# Substitutions in an antibody Fv modelled against a transposase

The binder covers an arginine-rich surface of a transposase, formed by two loops together with parts of the neighbouring helix and strands. All structures and outcomes described here are predictions from a structural model, plausible but untested by experiment.

Target sequence: MIRIDSIWLATELMDMRAGTETALARVIAVFGAAKPHCAYLFANRRATRMKVLVHDGFGIWLAARRLNQGKFHWPGIRHGSEMQLDIEQLQALVLGLPWQRAGSSGAITRL

Starting Fv: VH: EVQLVESGGGLIQPGGSLRLSCVVSGFSVSSAWMSWIRQAPGKGLEWVSVIVTADISRYADSVKGRFTISRDSSQNTLYLQMNSLRAEDTAVYYCARSDDDDDAWGQGTLVTVSS VL: DIQMTQSPSPLSASVGDRVTITCQASQDIYGFLNWYQQKPGKAPKLLIHDADTLEAGVPSRFSGSGSGTDFTFTISSLQPEDIATYYCQQQDLERATFGGGTKVEIK

Here is the predicted structure of the unmutated complex.
């Protein structure tokens, strides 16, 4: 079974033509390593495409995603070079929805 | 203003070597994927090479093992080292910024490989 | 490498005609395809990216469509200034190969 324990977003951009070797090099440059059971998210400058590099403990795979309309809500470089997401944030991000919330005390998005 | 200016083209004999230069201004040569594209006289565009990182480069099969792409950040310059030149390498060589989201080309430099 | 096959080549048409150029990829490139215009003596100019999205400043008579392996570039009403050679280029892989080109001439 594929298990993903951590989801990491890079605020640094990646060229969407990147193959698996190039994407892995980008993960290492931004995050220091590609750790097992981690997913690493990158977008282009326009935030119209994204790629996810996944180390699933057995290998590396790369998935690409393009929205038919709209953009991914990608944080700018002022948030540092990386951010960690939970599964609810990832689900909103990949649908092109806002996923960053002001103050944790202000919003309850599930039971 | 983004500018890419190629140089180093000329007439060379088969088997010879030549190094093309592309001086970049308006951005860092290291901040983008940089490419060489060539066009033989009266022919179409042919992708030749791209440099992605200092350690990752790709080449067309027709030039692999003979051509080497490189860059020098201190000079903000992209290079194409061409060895074992053949008549079919005769072309105008373009330097291009090869970003997914951005596209910019130089005016080209002519390489003629002839006896 | 992904082979890109363009047709027709060459193409002659009258001012005002609808011009259609096709490009076929040897494997699925989804929608990652550019269209370039090259006028004699000049470097290529990007007109369309992602198969269907016009670059800023490009006249609306130019359009692109398609996905997968089959792509179409259209000039809805050919103008004299559109005399040029048009190239498709796949943008799916790092090795970004070009089609053979279509020279468009006015009759």
């Amino acid at each position: 079974m594929i298990r993903i324990d951590s989801i990491w977003l890079a605020t640094e951009l990646m060229d969407m033509r990147a193959g698996t070797e190039t994407a892995l090099a980008r993960v290492i440059a931004v995050f220091g390593a590609a750790k097992p059971h981690c997913a690493y998210l990158f977008a282009n400058r326009r935030a119209t495409r994204m790629k996810v590099l996944v180390h699933d403990g057995f290998g590396i795979w790369l998935a690409a995603r393009r929205l038919n309309q709209g953009k991914f809500h990608w944080p700018g470089i002022r948030h540092g070079s990386e951010m960690q997401l939970d599964i609810e944030q990832l689900q909103a991000l990949v649908l092109g929805l806002p996923w960053q919330r002001a103050g944790s005390s202000g919003a309850i998005t599930r039971l | 203003e983004v500018q890419l200016v190629e140089s180093g083209g000329g007439l060379i004999q088969p088997g010879g070597s030549l190094r093309l230069s592309c001086v970049v201004s308006g951005f860092s040569v290291s901040s983008a994927w940089m490419s060489w594209i060539r066009q033989a006289p009266g022919k179409g565009l042919e992708w030749v090479s791209v440099i992605v990182t200092a350690d990752i480069s790709r080449y067309a099969d027709s030039v692999k093992g003979r051509f080497t792409i490189s860059r020098d950040s201190s000079q903000n310059t992209l290079y194409l080292q061409m060895n074992s030149l053949r008549a079919e390498d005769t072309a105008v060589y373009y330097c291009a910024r090869s970003d997914d989201d951005d596209d910019a080309w130089g005016q080209g430099t002519l390489v003629t490989v002839s006896s | 490498d992904i082979q890109m096959t363009q047709s027709p080549s060459p193409l002659s048409a009258s001012v005002g005609d609808r011009v259609t150029i096709t490009c076929q990829a040897s494997q699925d490139i989804y929608g990652f395809l550019n269209w370039y215009q090259q006028k004699p003596g000049k470097a290529p100019k990007l007109l369309i990216h992602d198969a269907d999205t016009l670059e800023a400043g490009v006249p609306s008579r130019f359009s692109g469509s398609g996905s997968g392996t089959d792509f179409t570039f259209t000039i809805s009403s050919l103008q004299p200034e559109d005399i040029a050679t048009y190239y498709c280029q796949q943008q799916d892989l790092e090795r970004a190969t070009f089609g053979g080109g279509t020279k468009v001439e006015i009759k």

Numbering is sequential along each chain. Binder residues are marked VH or VL, and unmarked residues belong to the target.

In the starting design, VH Trp33 lies against Asp15, Arg17, Ala18 and Thr22, while VH Ser98 and VL Gln91 hydrogen-bond to Arg17. VL Glu94 touches Ala18 and hydrogen-bonds to Thr22 and the Gly19 backbone. CDR-H2 meets the helix at Glu21 and Thr22, the acidic CDR-H3 faces Arg45, VL His49 meets Arg46, and VL Phe32 rests against Arg49 and Arg66.

Each mutant is built from the best design so far, and its substitutions are carried forward only if it is predicted to bind better.

## VH Val52 to Gln and VL Asp50 to Glu

In predicted binding, this mutant against the starting design gives a large advantage to the starting design. VH Val52 originally touches Thr22, whereas VL Asp50 has no stable contact. The mutant cannot be placed reliably on the target, so the cause is unclear.

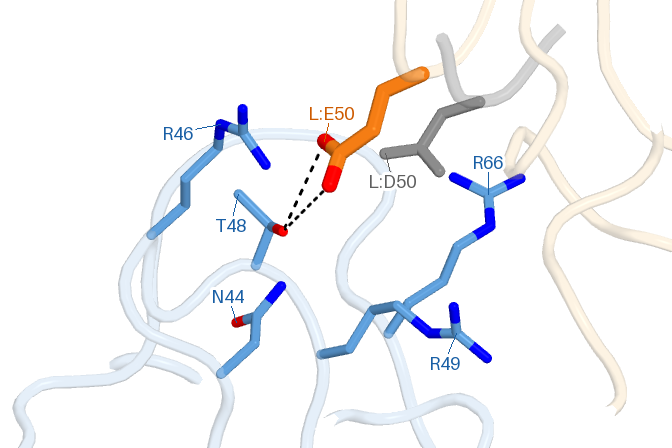
VL Asp50 to Glu near Arg46, Arg49 and Arg66, with the old side chain gray, the new one orange and target residues blue. Throughout, dashed lines are the polar contacts of just the one model drawn; the text goes by what most predictions agree on, which may be fewer bonds.

## VH Ser98 to Arg and VL Phe32 to Tyr

According to the prediction, these substitutions make the binder worse at holding the target. VH Arg98 keeps the backbone hydrogen bond to Arg17 but brings a positive charge beside it, which is probably unfavorable. VL Tyr32 hydrogen-bonds to the Met16 backbone and retains Arg49, but loses Arg66. Thr22 also exchanges VH Trp33 for VH Ile56 as a partner.

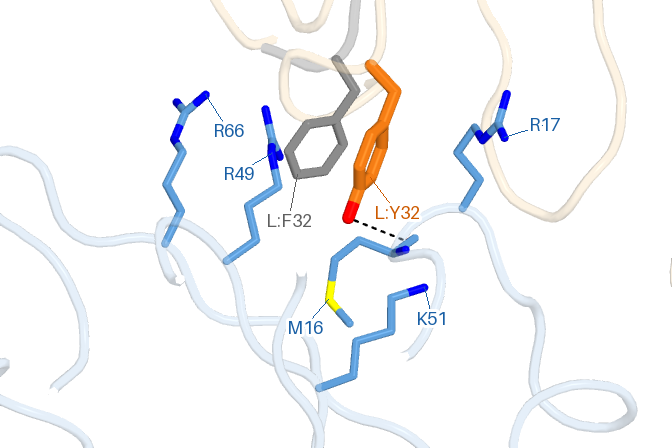
VL Phe32 to Tyr near Met16, Arg49 and Arg66.

## VH Arg58 to Asp, VH Arg97 to Ser and VL Asp50 to Pro

With these substitutions, the modelled binder grips the target far worse. VH Ser97 removes a positive charge near Arg45, and VL Pro50 gains contact with Arg49. However, VH Asp58 gives up the salt bridge to the similarly charged Glu21, and VL His49 loses its hydrogen bond to Arg46. These losses may outweigh the gains.

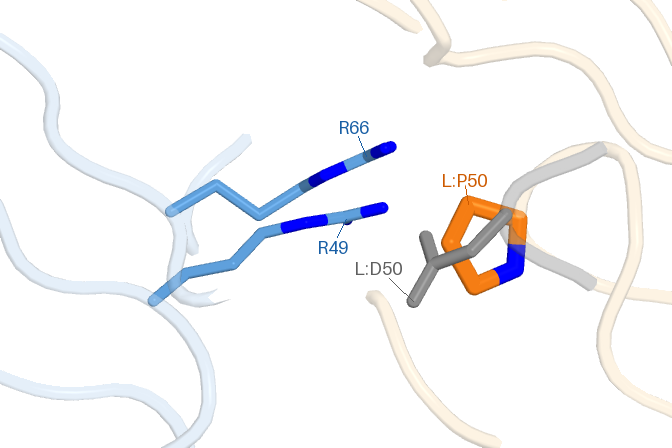
VL Asp50 to Pro near Arg49 and Arg66.

## VH Ser98 to Tyr, VL Phe32 to Asp and VL His49 to Gln

This mutant, set against the best design so far, is predicted to be a weaker binder. VL Asp32 trades aromatic packing against Arg49 and Arg66 for a salt bridge to Arg49. VH Tyr98 touches Arg17 without the former hydrogen bond, and VL Gln49 only grazes Arg46. The new charge pair apparently does not compensate.

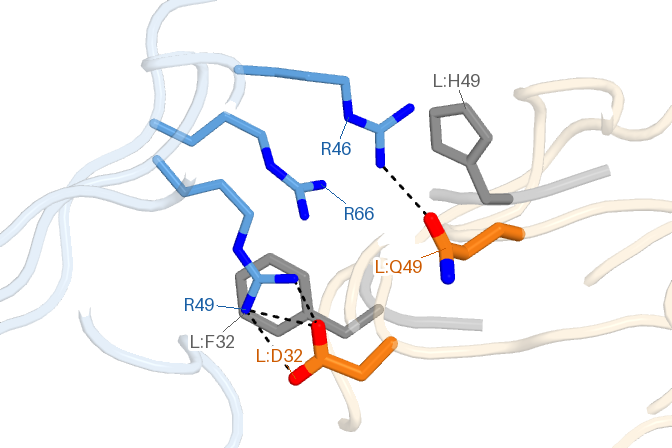
VL Phe32 to Asp and VL His49 to Gln near Arg46, Arg49 and Arg66.

## VH Asp99 to Glu, VH Asp101 to Leu and VL Phe32 to Tyr

The computed binding comparison favors the best design so far over this mutant. VH Leu101 shifts from Arg45 to Arg46 and removes a negative charge that probably suits both. VH Glu99 remains peripheral, and VL Tyr32 again keeps Arg49 but loses Arg66.

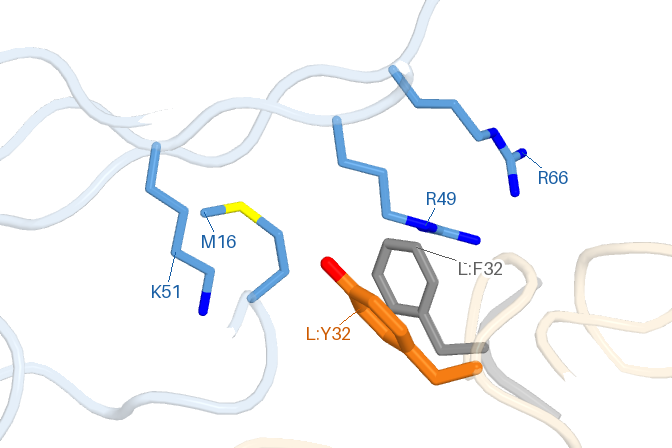
VL Phe32 to Tyr near Met16, Arg49 and Arg66.

## VH Asp102 to Ser and VL Asp92 to Gly

The model finds that this pair leaves the binder no better or worse at holding the target, and it is not retained. VH Ser102 loses the salt bridge to Arg45, while VL position 92 stays marginal to Arg17. That bridge may be dispensable, or offset by new contacts from VL Tyr30 to Arg49 and from VL Phe32 to Met16.

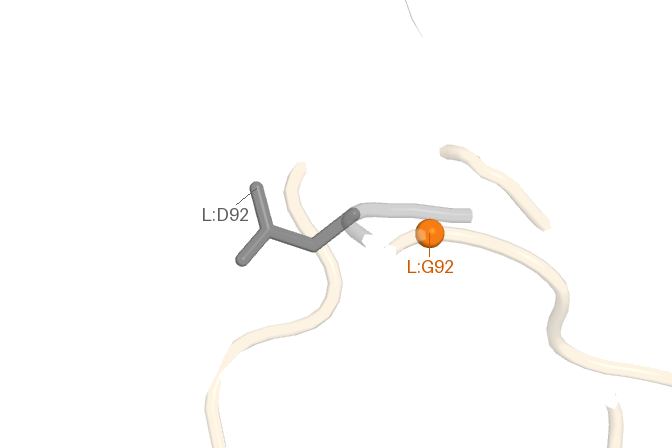
VL Asp92 to Gly, with no target residue close enough to be drawn.

## VH Asp101 to Tyr and VH Asp102 to Glu

With this pair, the binder is expected to grip the target less well. Both positions leave Arg45: VH Tyr101 hydrogen-bonds to Arg46, and VH Glu102 forms a salt bridge with Arg17. VH Asp99 gains a salt bridge to Arg46, but the hydrogen bonds from VH Ser98 to Arg17 and from VL His49 to Arg46 disappear. The rearrangement seems to cost more than it supplies.

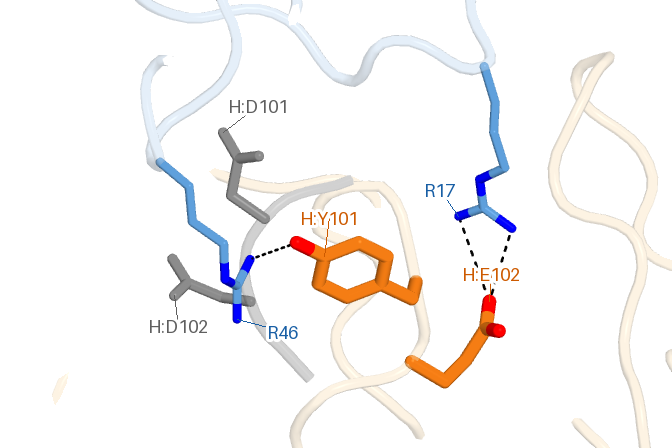
VH Asp101 to Tyr and VH Asp102 to Glu near Arg17 and Arg46, with the old binder laid onto the new pose.

## VH Asp100 to Glu, VH Asp101 to Glu and VH Asp102 to Ser

Set against the best design so far, this mutant is predicted to be an equivalent binder and is not retained. VH position 100, previously just brushing Asn44, now hydrogen-bonds to it and to the Met16 backbone. VH Glu101 forms the salt bridge to Arg45 that VH Ser102 gives up. The longer side chains reach further, but VH Glu100 also approaches the negative Asp15, which may cancel some benefit.

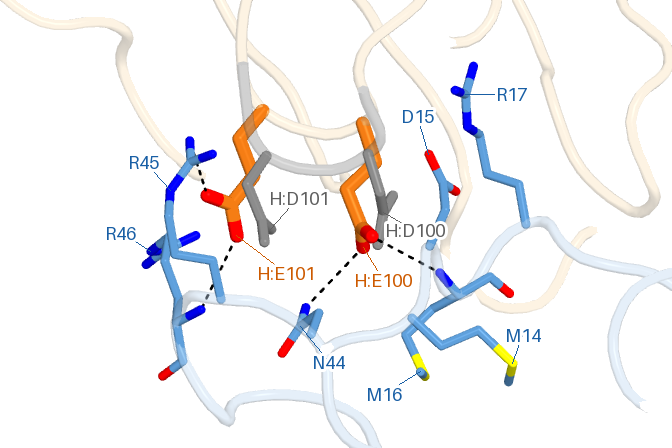
VH Asp100 to Glu and VH Asp101 to Glu near Asp15, Met16, Asn44, Arg45 and Arg46.

## VH Ile56 to Ser, VH Asp99 to Glu and VL Gly31 to Ser

In predicted binding, the best design so far holds a large advantage over this mutant. Of the original residues, only VH Ile56 makes a firm contact, against Glu21. Shortening it may remove useful packing, but no dependable complex emerges to support this.

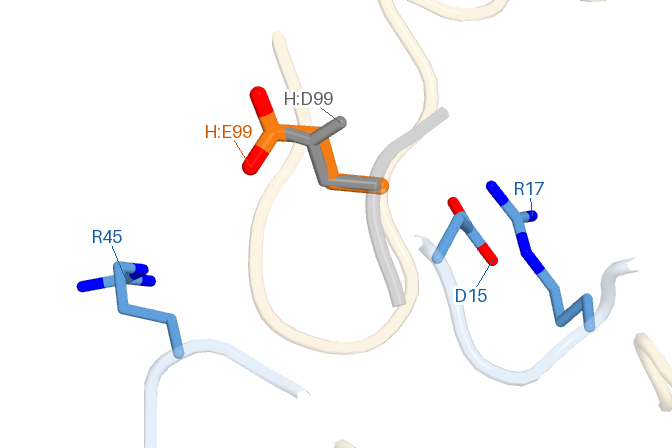
VH Asp99 to Glu near Asp15, Arg17 and Arg45.

## VH Ser98 to Trp, VH Asp100 to Gly and VL Glu94 to Met

According to the prediction, these substitutions make the binder much worse at holding the target. Its position becomes uncertain. Methionine cannot reproduce the side-chain hydrogen bonding of VL Glu94 around Gly19 and Thr22, and VH Trp98 may crowd Arg17. Their separate effects are unknown.

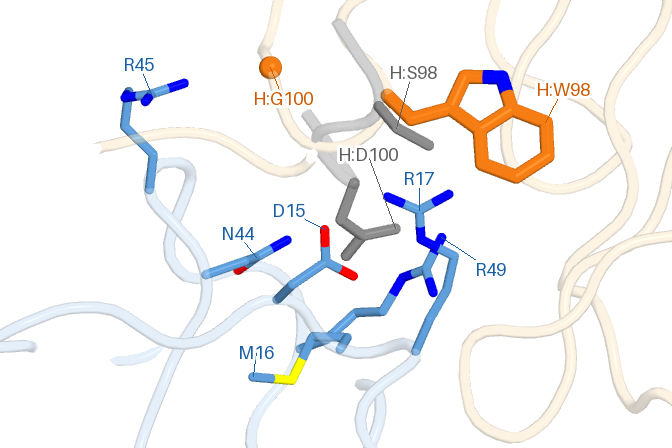
VH Asp100 to Gly and VH Ser98 to Trp near Arg17, Asn44 and Arg45, with the mutant laid onto the earlier pose.

## VL Phe32 to Tyr, VL Glu94 to Leu and VL Ala96 to Ile

With these substitutions, the modelled binder grips the target far worse. No trustworthy binding mode is found. VL Glu94 again gives way to a nonpolar residue, plausibly losing its hold on Gly19 and Thr22, while VL Ile96 adds bulk at a position that just reaches Arg17.

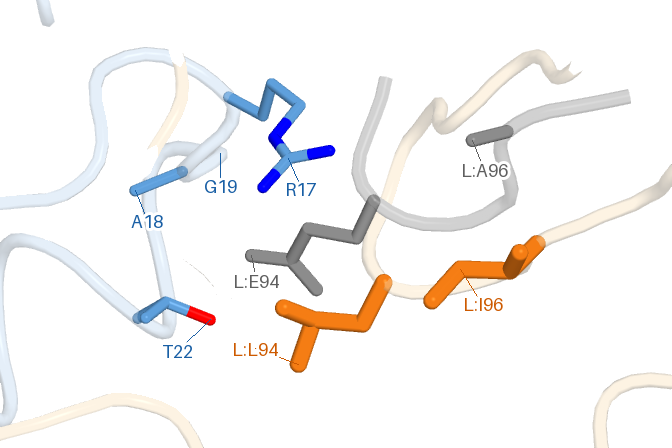
VL Glu94 to Leu and VL Ala96 to Ile near Arg17, Ala18, Gly19 and Thr22.

## VH Ser98 to Val, VL Gly31 to Ser and VL Leu93 to Tyr

This mutant is predicted to be a weaker binder than the best design so far. VH Val98 preserves the backbone hydrogen bond to Arg17, both VL positions remain peripheral, and VH Asp101 gains contact with Arg46. The contacts do not explain the decline.

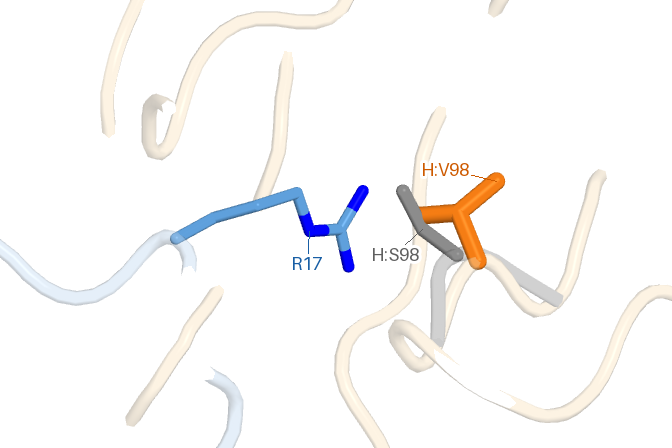
VH Ser98 to Val beside Arg17.

## VL Phe32 to Tyr and VL Glu94 to Arg

The computed binding comparison strongly favors the best design so far over this mutant. The model cannot settle on a complex. Earlier VL Tyr32 mutants that retain VL Glu94 still adopt a defined pose, so suspicion falls on VL Arg94. It replaces a hydrogen-bond acceptor with a positive group facing an already positive surface.

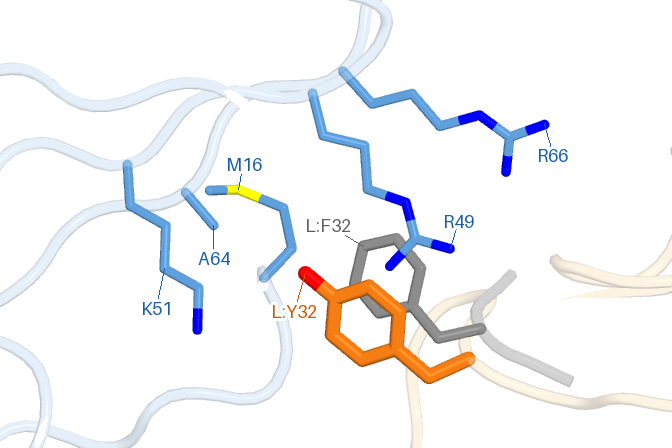
VL Phe32 to Tyr near Met16, Arg49 and Arg66, with the mutant laid onto the earlier pose.

## VH Arg58 to Tyr, VH Asp102 to Leu and VL Leu93 to Trp

The model finds that these substitutions make the binder much worse at holding the target. It yields no reliable placement. The charges that pair with Glu21 and Arg45 are both removed. Since mutants with VH Ser102 hold level, losing VH Arg58 may matter more, although the added bulk could also contribute.

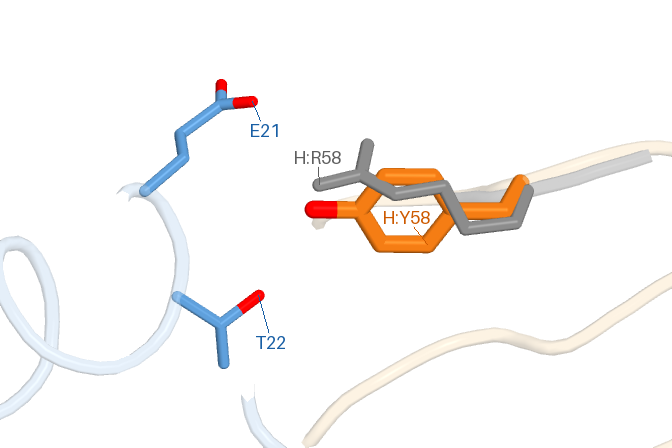
VH Arg58 to Tyr near Glu21 and Thr22, with the mutant laid onto the earlier pose.

## VH Asp100 to Glu and VL Leu93 to Asn

With this pair, the binder is expected to grip the target better, and it becomes the best design so far. VH Glu100 lies against Asn44 and reaches Arg46 through a salt bridge and a backbone hydrogen bond. VL Asn93, like the leucine, only skims Arg17. The longer acid is the likelier contributor, though it is not tested alone, and its earlier tie with different neighbours suggests that context matters.

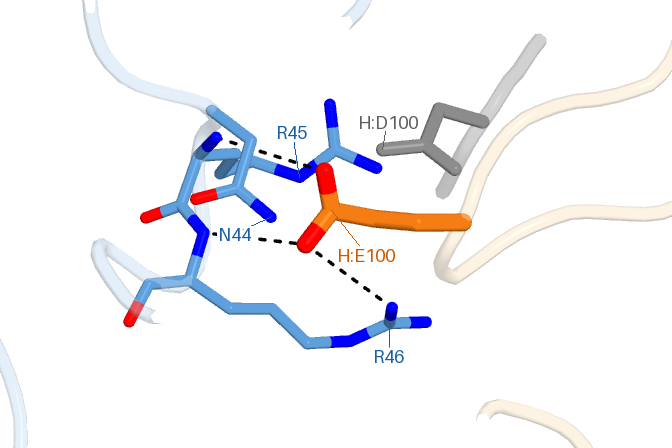
VH Asp100 to Glu near Asn44, Arg45 and Arg46, with the old binder laid onto the new pose.

## VH Asp99 to Thr, VH Asp101 to Glu and VL Tyr30 to Asp

Set against the best design so far, this mutant is predicted to be a stronger binder, and all three substitutions are carried forward. In the updated parent, VH Asp99 pairs with Arg45, and VH Asp101 with Arg45 and Arg46. VH Thr99 gives up its bridge, while VH Glu101 keeps both partners and adds packing against Arg46. VL Asp30 forms salt bridges to Arg49 and Arg66, where the tyrosine only grazed Arg66. Spreading negative charge across the arginines may account for the gain.

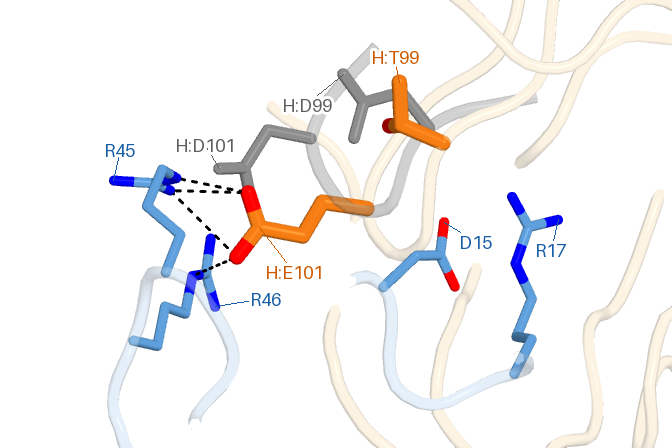
VH Asp101 to Glu and VH Asp99 to Thr near Asp15, Arg17, Arg45 and Arg46, with the old binder laid onto the new pose.

## VH Ala54 to Val, VL Ile29 to Val and VL Glu55 to Gln

In predicted binding, this mutant has the advantage over the best design so far, and its substitutions are retained. VH Ala54 has no stable contact, whereas the larger valine nestles against Thr22, Ala25 and Arg26 on the helix. Neither VL position contacts the target consistently before or after, though VL Asp30 gains a backbone hydrogen bond to Arg49. Added nonpolar packing is a plausible explanation, but indirect VL effects cannot be excluded.

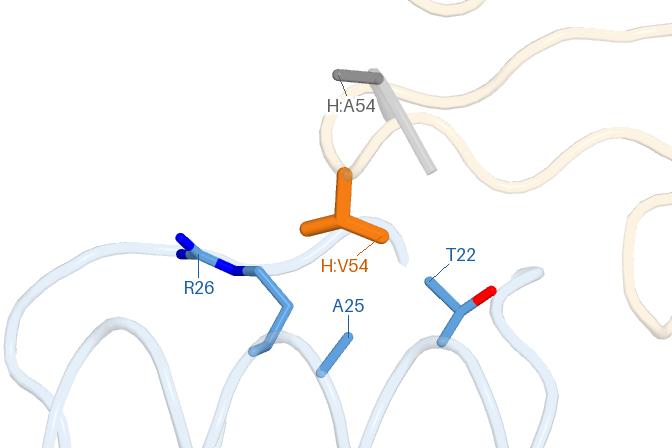
VH Ala54 to Val near Thr22, Ala25 and Arg26, with the old binder laid onto the new pose.

## The resulting design

The last mutant is the best overall, with a confidently modelled interface and far better predicted binding than the starting design. It carries VH Val54, Thr99, Glu100 and Glu101, together with VL Val29, Asp30, Gln55 and Asn93.

Final Fv: VH: EVQLVESGGGLIQPGGSLRLSCVVSGFSVSSAWMSWIRQAPGKGLEWVSVIVTVDISRYADSVKGRFTISRDSSQNTLYLQMNSLRAEDTAVYYCARSTEEDDAWGQGTLVTVSS VL: DIQMTQSPSPLSASVGDRVTITCQASQDVDGFLNWYQQKPGKAPKLLIHDADTLQAGVPSRFSGSGSGTDFTFTISSLQPEDIATYYCQQQDNERATFGGGTKVEIK

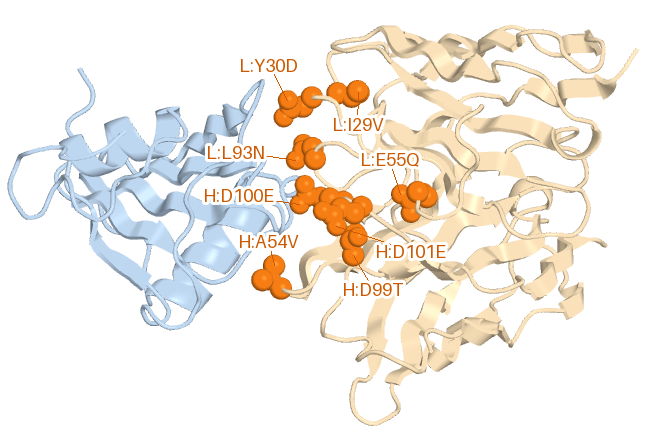
The whole final complex, with the target pale blue, the binder pale orange and side chains that differ from the start as orange spheres.

## What the predictions favor on this target

The predictions favor acids placed within reach of the target's arginines. In the final model, VH Glu101 pairs with Arg45 and Arg46, and VL Asp30 and VL Asp50 pair with Arg49. VH Glu100 hydrogen-bonds to Asn44 and the Met16 backbone, despite the nearby Asp15.

Around Arg17, they favor aromatic packing from VH Trp33 and VL Phe32, with hydrogen bonds from the small VH Ser98, VL Gln91 and the backbone of VL Asn93. VL Glu94 appears to anchor the stretch from Arg17 to Thr22. The helix suits different chemistry: nonpolar VH Val54 and VH Ile56, and a positive VH Arg58 opposite Glu21.

The predictions argue against replacing VL Glu94 or VH Arg58, enlarging VH Ser98, exchanging VL Phe32 for tyrosine or aspartate, and putting an uncharged, bulky residue at VH position 101. Because every mutant combines substitutions, these preferences remain inferences from recurring patterns.